# Fitting a minibinder to a fatty-acid binding protein

This site asks a binder to cover nonpolar side chains and exposed backbone while accommodating the charged groups between them. Burying the nonpolar surface is favorable, but polar groups stripped of water need new partners. The target is a cytosolic fatty-acid binding domain-containing protein from Elasmobranchii, and the binder is a helical protein of 93 residues. All structures and binding outcomes here are computational estimates, and none has been measured.

Target sequence: MVSVYQLSKMNFTGKYTFECDENYEQFMKALGVPDDAIERGKTLKFDTEIVQNGNEFTWSQIYPCHTTTNTFIVGQESEIETLNCDKVKVTVNQDGGKLLMNFPKYIHTATIEGGKLVENSVCDGITLKRFHKKTV

Starting binder: MSVEEAFRLAEEALPFLEEMAKAGKVDPEKSKKVLELLAKDDFVFLRLLSIIKERGGELAKKAHQVLKQVVKEAYESGDRSSAVSFMYWEFQQ

Folding the sequences together gives this model.
Amino acid sequence: MVSVYQLSKMNFTGKYTFECDENYEQFMKALGVPDDAIERGKTLKFDTEIVQNGNEFTWSQIYPCHTTTNTFIVGQESEIETLNCDKVKVTVNQDGGKLLMNFPKYIHTATIEGGKLVENSVCDGITLKRFHKKTV
Amino acid sequence: MSVEEAFRLAEEALPFLEEMAKAGKVDPEKSKKVLELLAKDDFVFLRLLSIIKERGGELAKKAHQVLKQVVKEAYESGDRSSAVSFMYWEFQQ
Repeated sequence: MVSVYQLSKMNFTGKYTFECDENYEQFMKALGVPDDAIERGKTLKFDTEIVQNGNEFTWSQIYPCHTTTNTFIVGQESEIETLNCDKVKVTVNQDGGKLLMNFPKYIHTATIEGGKLVENSVCDGITLKRFHKKTV
Repeated sequence: MSVEEAFRLAEEALPFLEEMAKAGKVDPEKSKKVLELLAKDDFVFLRLLSIIKERGGELAKKAHQVLKQVVKEAYESGDRSSAVSFMYWEFQQ
């Protein structure tokens, strides 16, 4: 049992760059994404900037020509803007030092492991895992 | 593709979406031009989304809906190019 991270002491604040992932193709196929869209999506990389103040997060995904910025409070329903500029309602919860989000087709978690931002998305038992290294 | 070039192409695409939004219907000729511009690079699509978001207001909301419809109709009519497939599935989130 890893309890080395107290929930109130997790600190996500930082700037992160995509490092690598595991199971991207398998996960996207489980979601029903067609092969051509999967291939095109592989090259679409972004940086992440997080500012955490207690239970309030400002979370930005930064592309060269587009930035999506969302603010949420853990435990409260928030309106999250997606890349395509649609808005979805989600409650971000915490569990054992992880942020947890339930989406219609998958469950998403985020945590800090060894100074890296680690994100998991799970659909039908297939886990997409993404590693983002902290810059500076 | 450079950020400046993507901006120019996205600016070229936006009026076609706005014209269709004002007309209340999707036009095949304007749709083709929009899709051709967006197919050049994902940066054009992303920049167009950014411009629509910055504009705000009723026309911009309708232009966003028109863009979704243009992509949906192209995909459902058989266009399986990587650009159309990618945009279609992004709008299905």

Each variant is made from the template, the best design so far. Target residues are always labelled as such, and all others belong to the binder.

## R47->A

R47, in helix 3, rests against target C65. When R47->A is introduced, the complex is predicted to be far tighter. Alanine keeps that contact, and F7 now reaches the same cysteine. A small neutral group probably suits this spot better than a long charged one. The variant becomes the template.

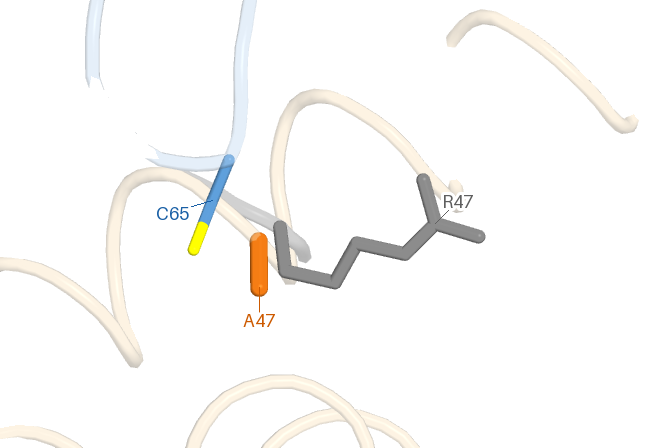
R47->A beside target C65, with the old side chain gray, the new one orange and the target blue. Dashes in these pictures mark polar contacts in a single prediction; the text goes by what most predictions agree on, which may be fewer bonds.

## D42->P and F86->W

D42, in helix 3, forms a salt bridge with target R40, while F86, in helix 5, covers target A37, R40, G41 and L44. The predicted effect on binding is favorable, and both mutations carry forward.

P42 gives up the salt bridge but lies against target R40 and L44, and W86 covers the same patch as phenylalanine. F43 and L46 also reach target L44, and the L38 backbone hydrogen-bonds to target R40. Better nonpolar burial may outweigh the lost charge pair, though neither mutation can be credited alone.

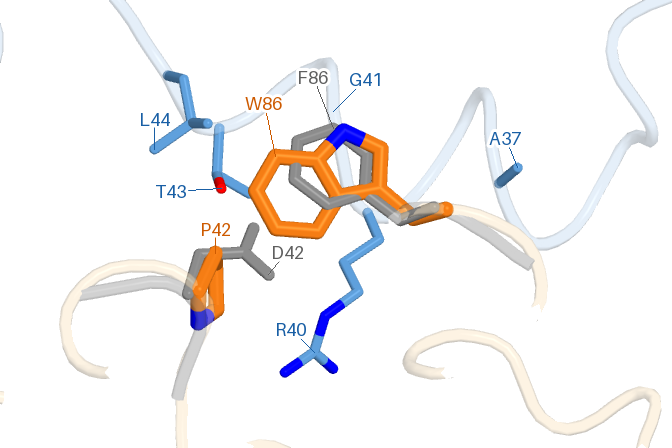
D42->P and F86->W with target A37, R40, G41 and L44.

## F7->A

F7, in helix 1, touches target C65. The F7->A variant is expected to keep about the template's affinity. Alanine makes no lasting contact, which suggests that the ring is dispensable. The template keeps F7.

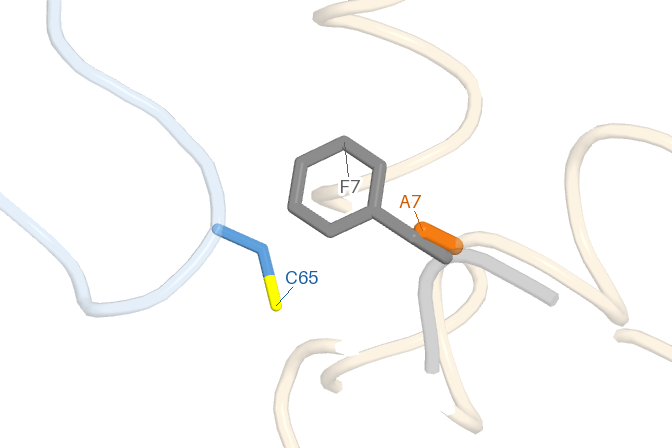
F7->A near target C65.

## L38->F and S82->R

The backbone of L38, in helix 2, bonds to target R40, and S82, in helix 5, touches target D36. Set against the template, this variant is inferior in predicted binding. R82 adds target E39, but without a salt bridge, and the backbones at positions 38 and 39 both lose their bonds to target R40. Those losses may explain the decline.

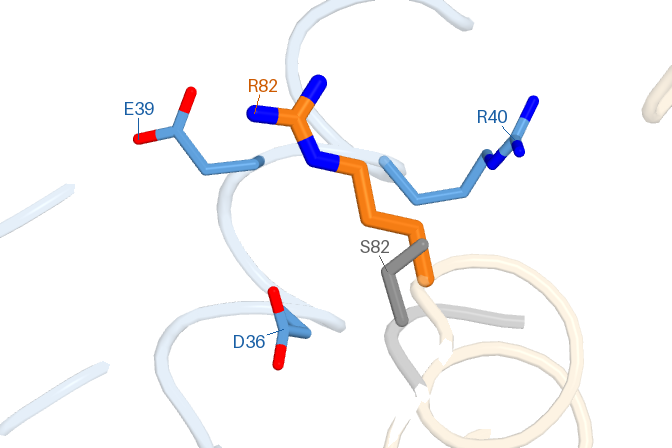
S82->R with target D36, E39 and R40.

## L46->I and Y75->A

L46, in helix 3, sits among target L44, Y63 and L83, while Y75, in helix 4, grazes target P34. With this pair, the binder ends up binding far worse in the prediction. I46 trades target Y63 for target H66, A75 loses contact, and W89 leaves target G32 and P34. Isoleucine's branch near the backbone may fit poorly, or Y75 may have supported W89.

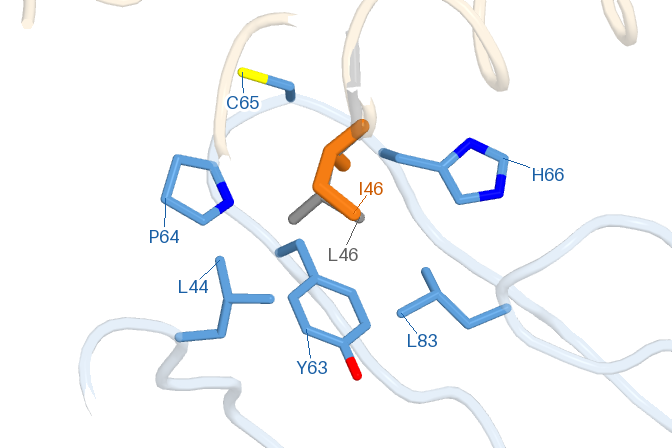
L46->I among target L44, Y63, H66 and L83.

## H64->Y and A83->D

H64, in helix 4, bonds to the backbone of target N84 and touches target C85. A83, in helix 5, meets target R40. When both mutations are introduced, the modelled complex is weaker.

Y64 keeps the bond and adds one to target D86, but leaves target C85. D83 only brushes target R40, which loses its bonds to L38 and A39. Aspartate may disturb the arginine's position without forming a salt bridge in return.

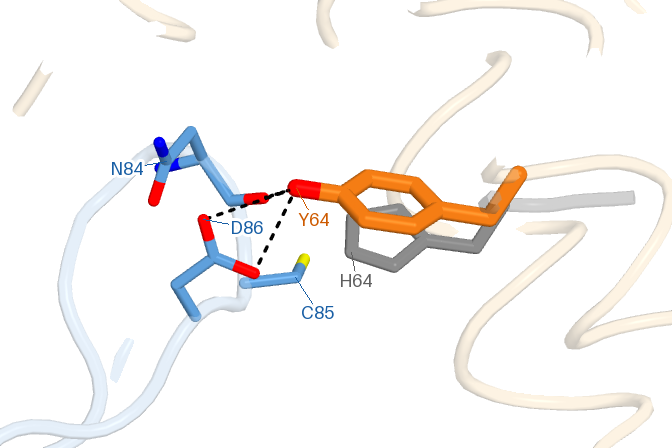
H64->Y with target N84, C85 and D86.

## L49->E

L49, in helix 3, lies across target N84 and C85. The computed effect of L49->E on binding is detrimental. Glutamate retains only target N84, and H64 also loses target C85. The cysteine probably favors nonpolar cover, and nearby target D86 may repel the new charge.

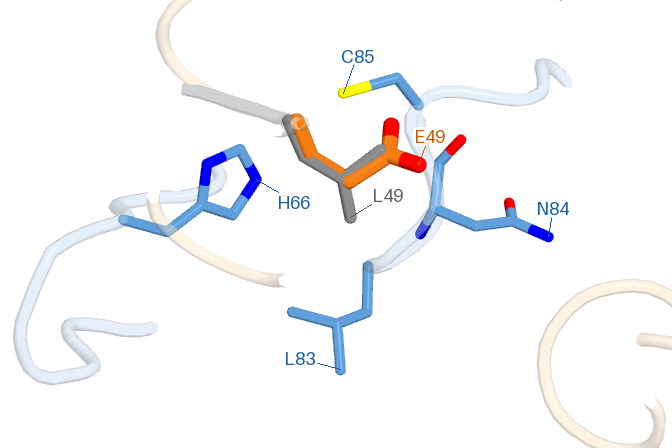
L49->E with target H66, L83, N84 and C85.

## A47->G and S85->A

A47 contacts target C65, and S85, in helix 5, skims target A37. This variant is predicted to retain roughly the template's affinity and is not carried forward. Both new residues touch those partners lightly. The earlier gain at position 47 therefore seems to owe more to removing arginine than to alanine's methyl group.

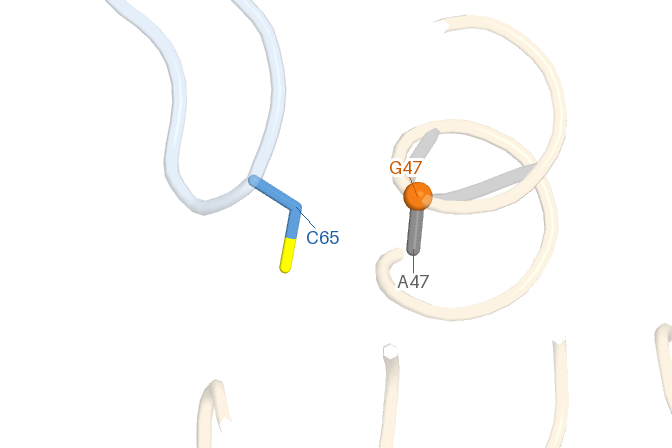
A47->G beside target C65.

## P42->I and L46->F

P42 touches target R40 and L44, and L46 meets target L44, Y63 and L83. Compared with the template, the variant's computed binding is far inferior. I42 keeps proline's partners, whereas F46 shifts from target Y63 to target H66. The ring may be the wrong shape, although losing proline's rigidity could also matter.

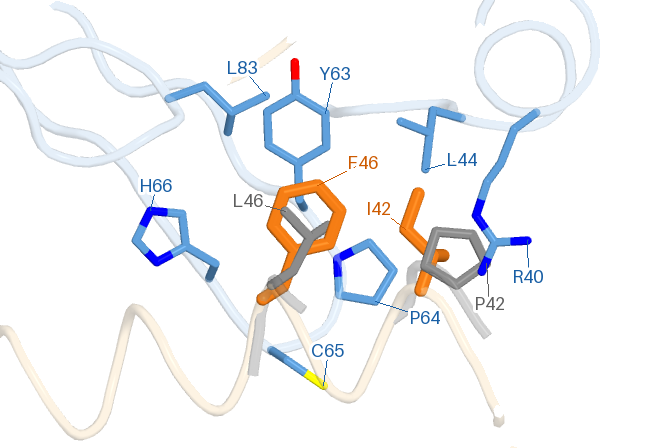
P42->I and L46->F with target R40, L44, Y63, H66 and L83.

## S85->Y and W89->V

S85 just reaches target A37, while W89, also in helix 5, covers target G32, V33 and P34. As for this pair, the binder is predicted to end up binding far worse. V89 has no stable contact, although Y85 now bonds to the backbone of target G32 and touches target V33 and P34. A ring one helical turn away apparently cannot substitute, or brings a cost of its own.

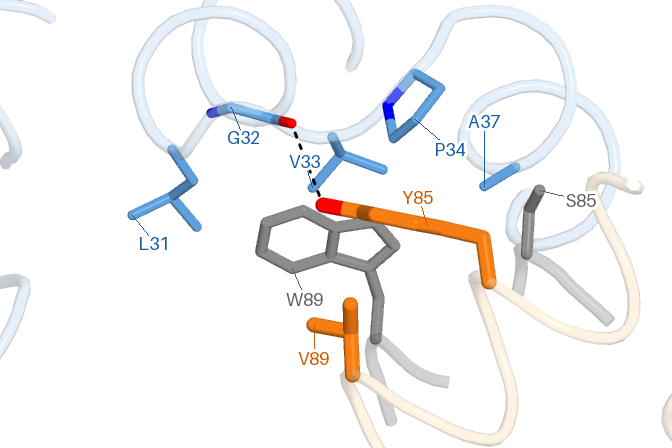
S85->Y and W89->V with target G32, V33, P34 and A37.

## L46->Y and Q93->Y

L46 nestles against target L44, Y63 and L83, and the terminal Q93 grazes target N84. When both tyrosines are introduced, the predicted complex is weaker. Y93 reaches target L31 and K105, but Y46 exchanges target Y63 for target H66. The new terminal contacts may fail to offset a poorer fit at position 46.

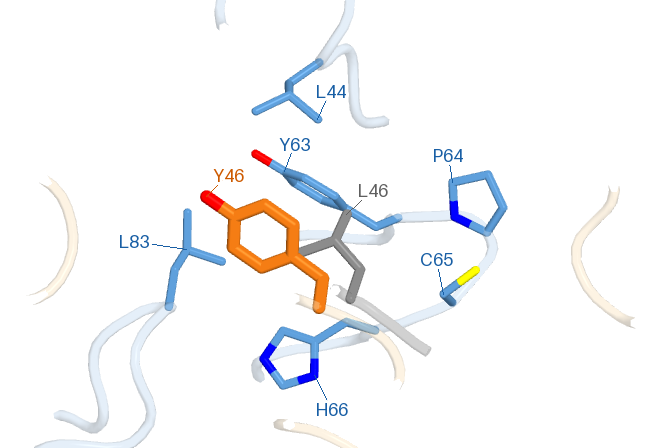
L46->Y among target L44, Y63, H66 and L83.

## K68->H and S82->Y

K68, in helix 4, makes a salt bridge with target D86, and S82 touches target D36. The modelled effect on binding is strongly detrimental. H68 offers only a hydrogen bond in place of the bridge. Y82 spreads onto target E39 and R40, and that arginine loses L38 and A83. Weaker charge pairing and crowding are both plausible causes.

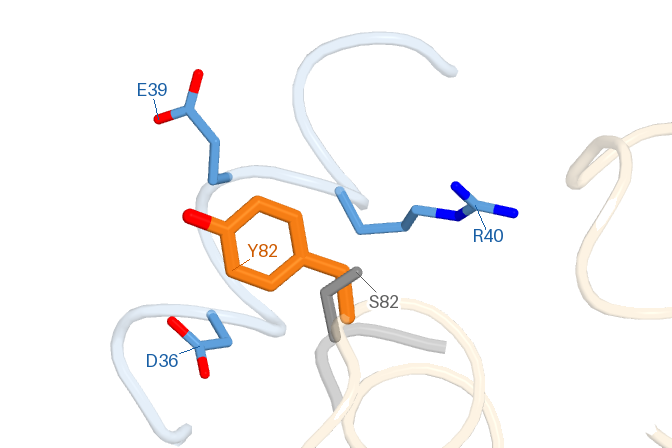
S82->Y with target D36, E39 and R40.

## H64->F

H64 combines a bond to the backbone of target N84 with packing against target C85. The H64->F variant is expected to lose affinity. Phenylalanine preserves the packing but cannot make the bond, the reverse of what tyrosine does. Histidine may be favored because it does both.

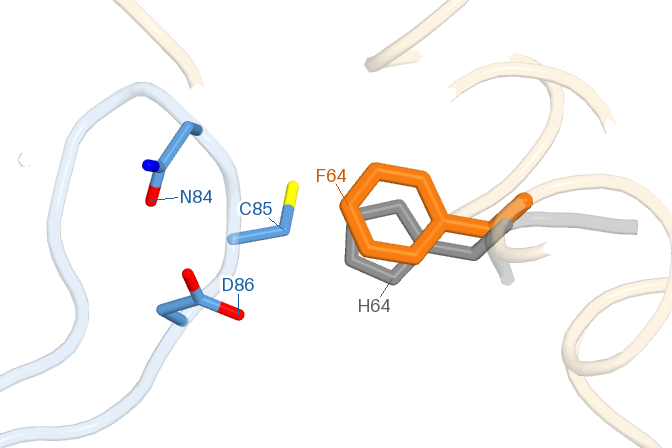
H64->F with target N84, C85 and D86.

## F7->W and L46->K

F7 rests on target C65, and L46 on target L44, Y63 and L83. Set beside the template, the variant shows inferior predicted binding. W7 scarcely reaches the cysteine. K46 keeps target Y63 and gains hydrogen bonds, but no longer packs against target L44 or L83. Polar bonds seem a poor exchange for that burial, though W7 may contribute.

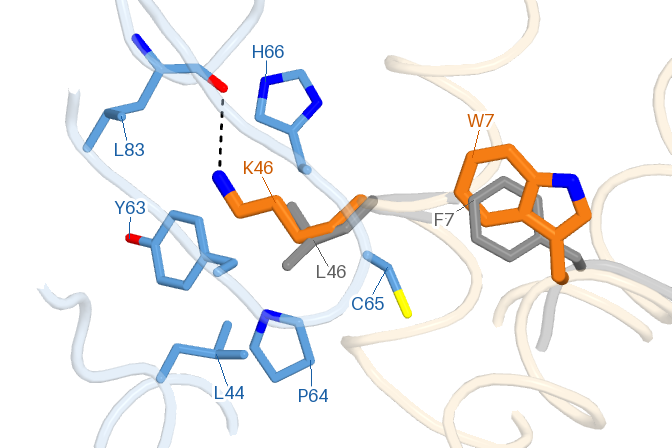
F7->W and L46->K with target L44, Y63, C65, H66 and L83.

## A39->G and A83->F

A39, in helix 2, bonds through its backbone to target R40, which A83 also touches. With these mutations, the binder ends up with far worse predicted binding. G39 and L38 lose their bonds, and F83 barely meets the arginine. Glycine may loosen the helix, or the ring may be too bulky.

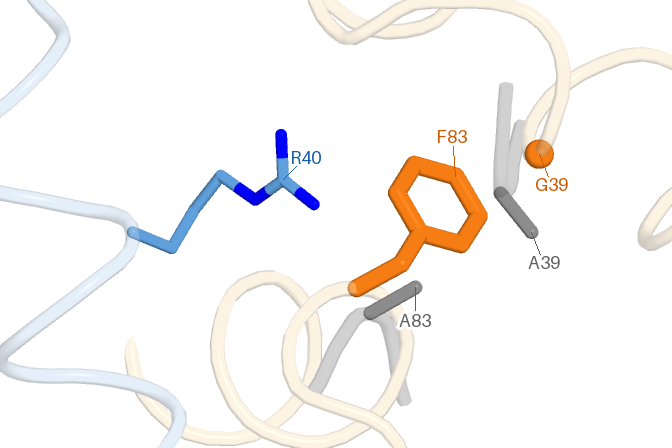
A39->G and A83->F around target R40.

## W89->F and E90->I

W89 covers target G32, V33 and P34, and the neighboring E90 backbone bonds to target N84. When the pair is introduced, the modelled complex is about as tight as before, so the template stays. F89 covers the same loop, suggesting that a smaller ring suffices. I90 keeps the backbone bond and also packs against target N84.

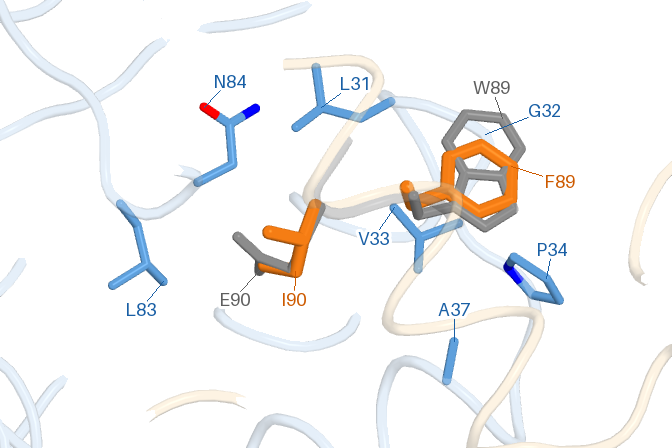
W89->F and E90->I with target G32, V33, P34 and N84.

## F43->N and W89->Y

F43, in helix 3, contacts target L44, P64 and C65, while W89 lies over target G32, V33 and P34. The predicted effect on binding is favorable, and both mutations are kept. N43 retains only target C65, and Y89 has the same partners as tryptophan. The contacts do not explain the gain, and neither mutation is tested alone.

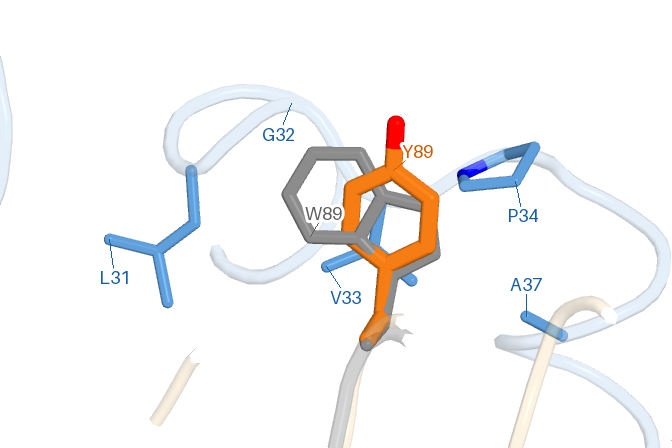
W89->Y with target G32, V33 and P34.

## The resulting design

The best design carries D42->P, F43->N, R47->A, F86->W and W89->Y. Its interface is modelled with confidence, and its predicted binding is far better than that of the starting binder.

Final sequence: MSVEEAFRLAEEALPFLEEMAKAGKVDPEKSKKVLELLAKDPNVFLALLSIIKERGGELAKKAHQVLKQVVKEAYESGDRSSAVSWMYYEFQQ

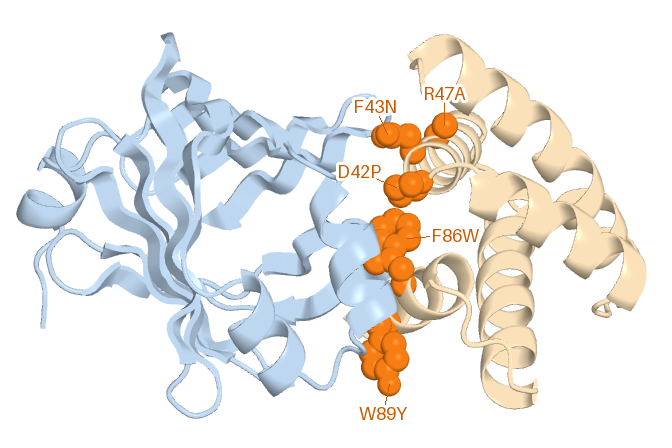
The final complex, with the target pale blue, the binder pale orange and side chains that differ from the start as orange spheres.

## What this target wants

The predictions favor closely fitting nonpolar side chains on helix 3: leucine at 46 against target L44, Y63 and L83, leucine at 49 over target C85, and a small residue at 47 beside target C65. On helix 5, they favor an aromatic ring at 89 over the target loop from G32 to P34. P42 with W86, and N43 with Y89, are favored as pairs.

The preferred polar contacts join H64 to the backbone of target N84, K68 to target D86, and the backbones of L38 and A39 to target R40.

Single mutations argue against arginine at 47, glutamate at 49 and phenylalanine at 64. Less certainly, because the evidence comes from paired mutations, the predictions also disfavor replacing L46, removing the ring at 89, and placing bulky or charged side chains at 82 and 83 near target R40.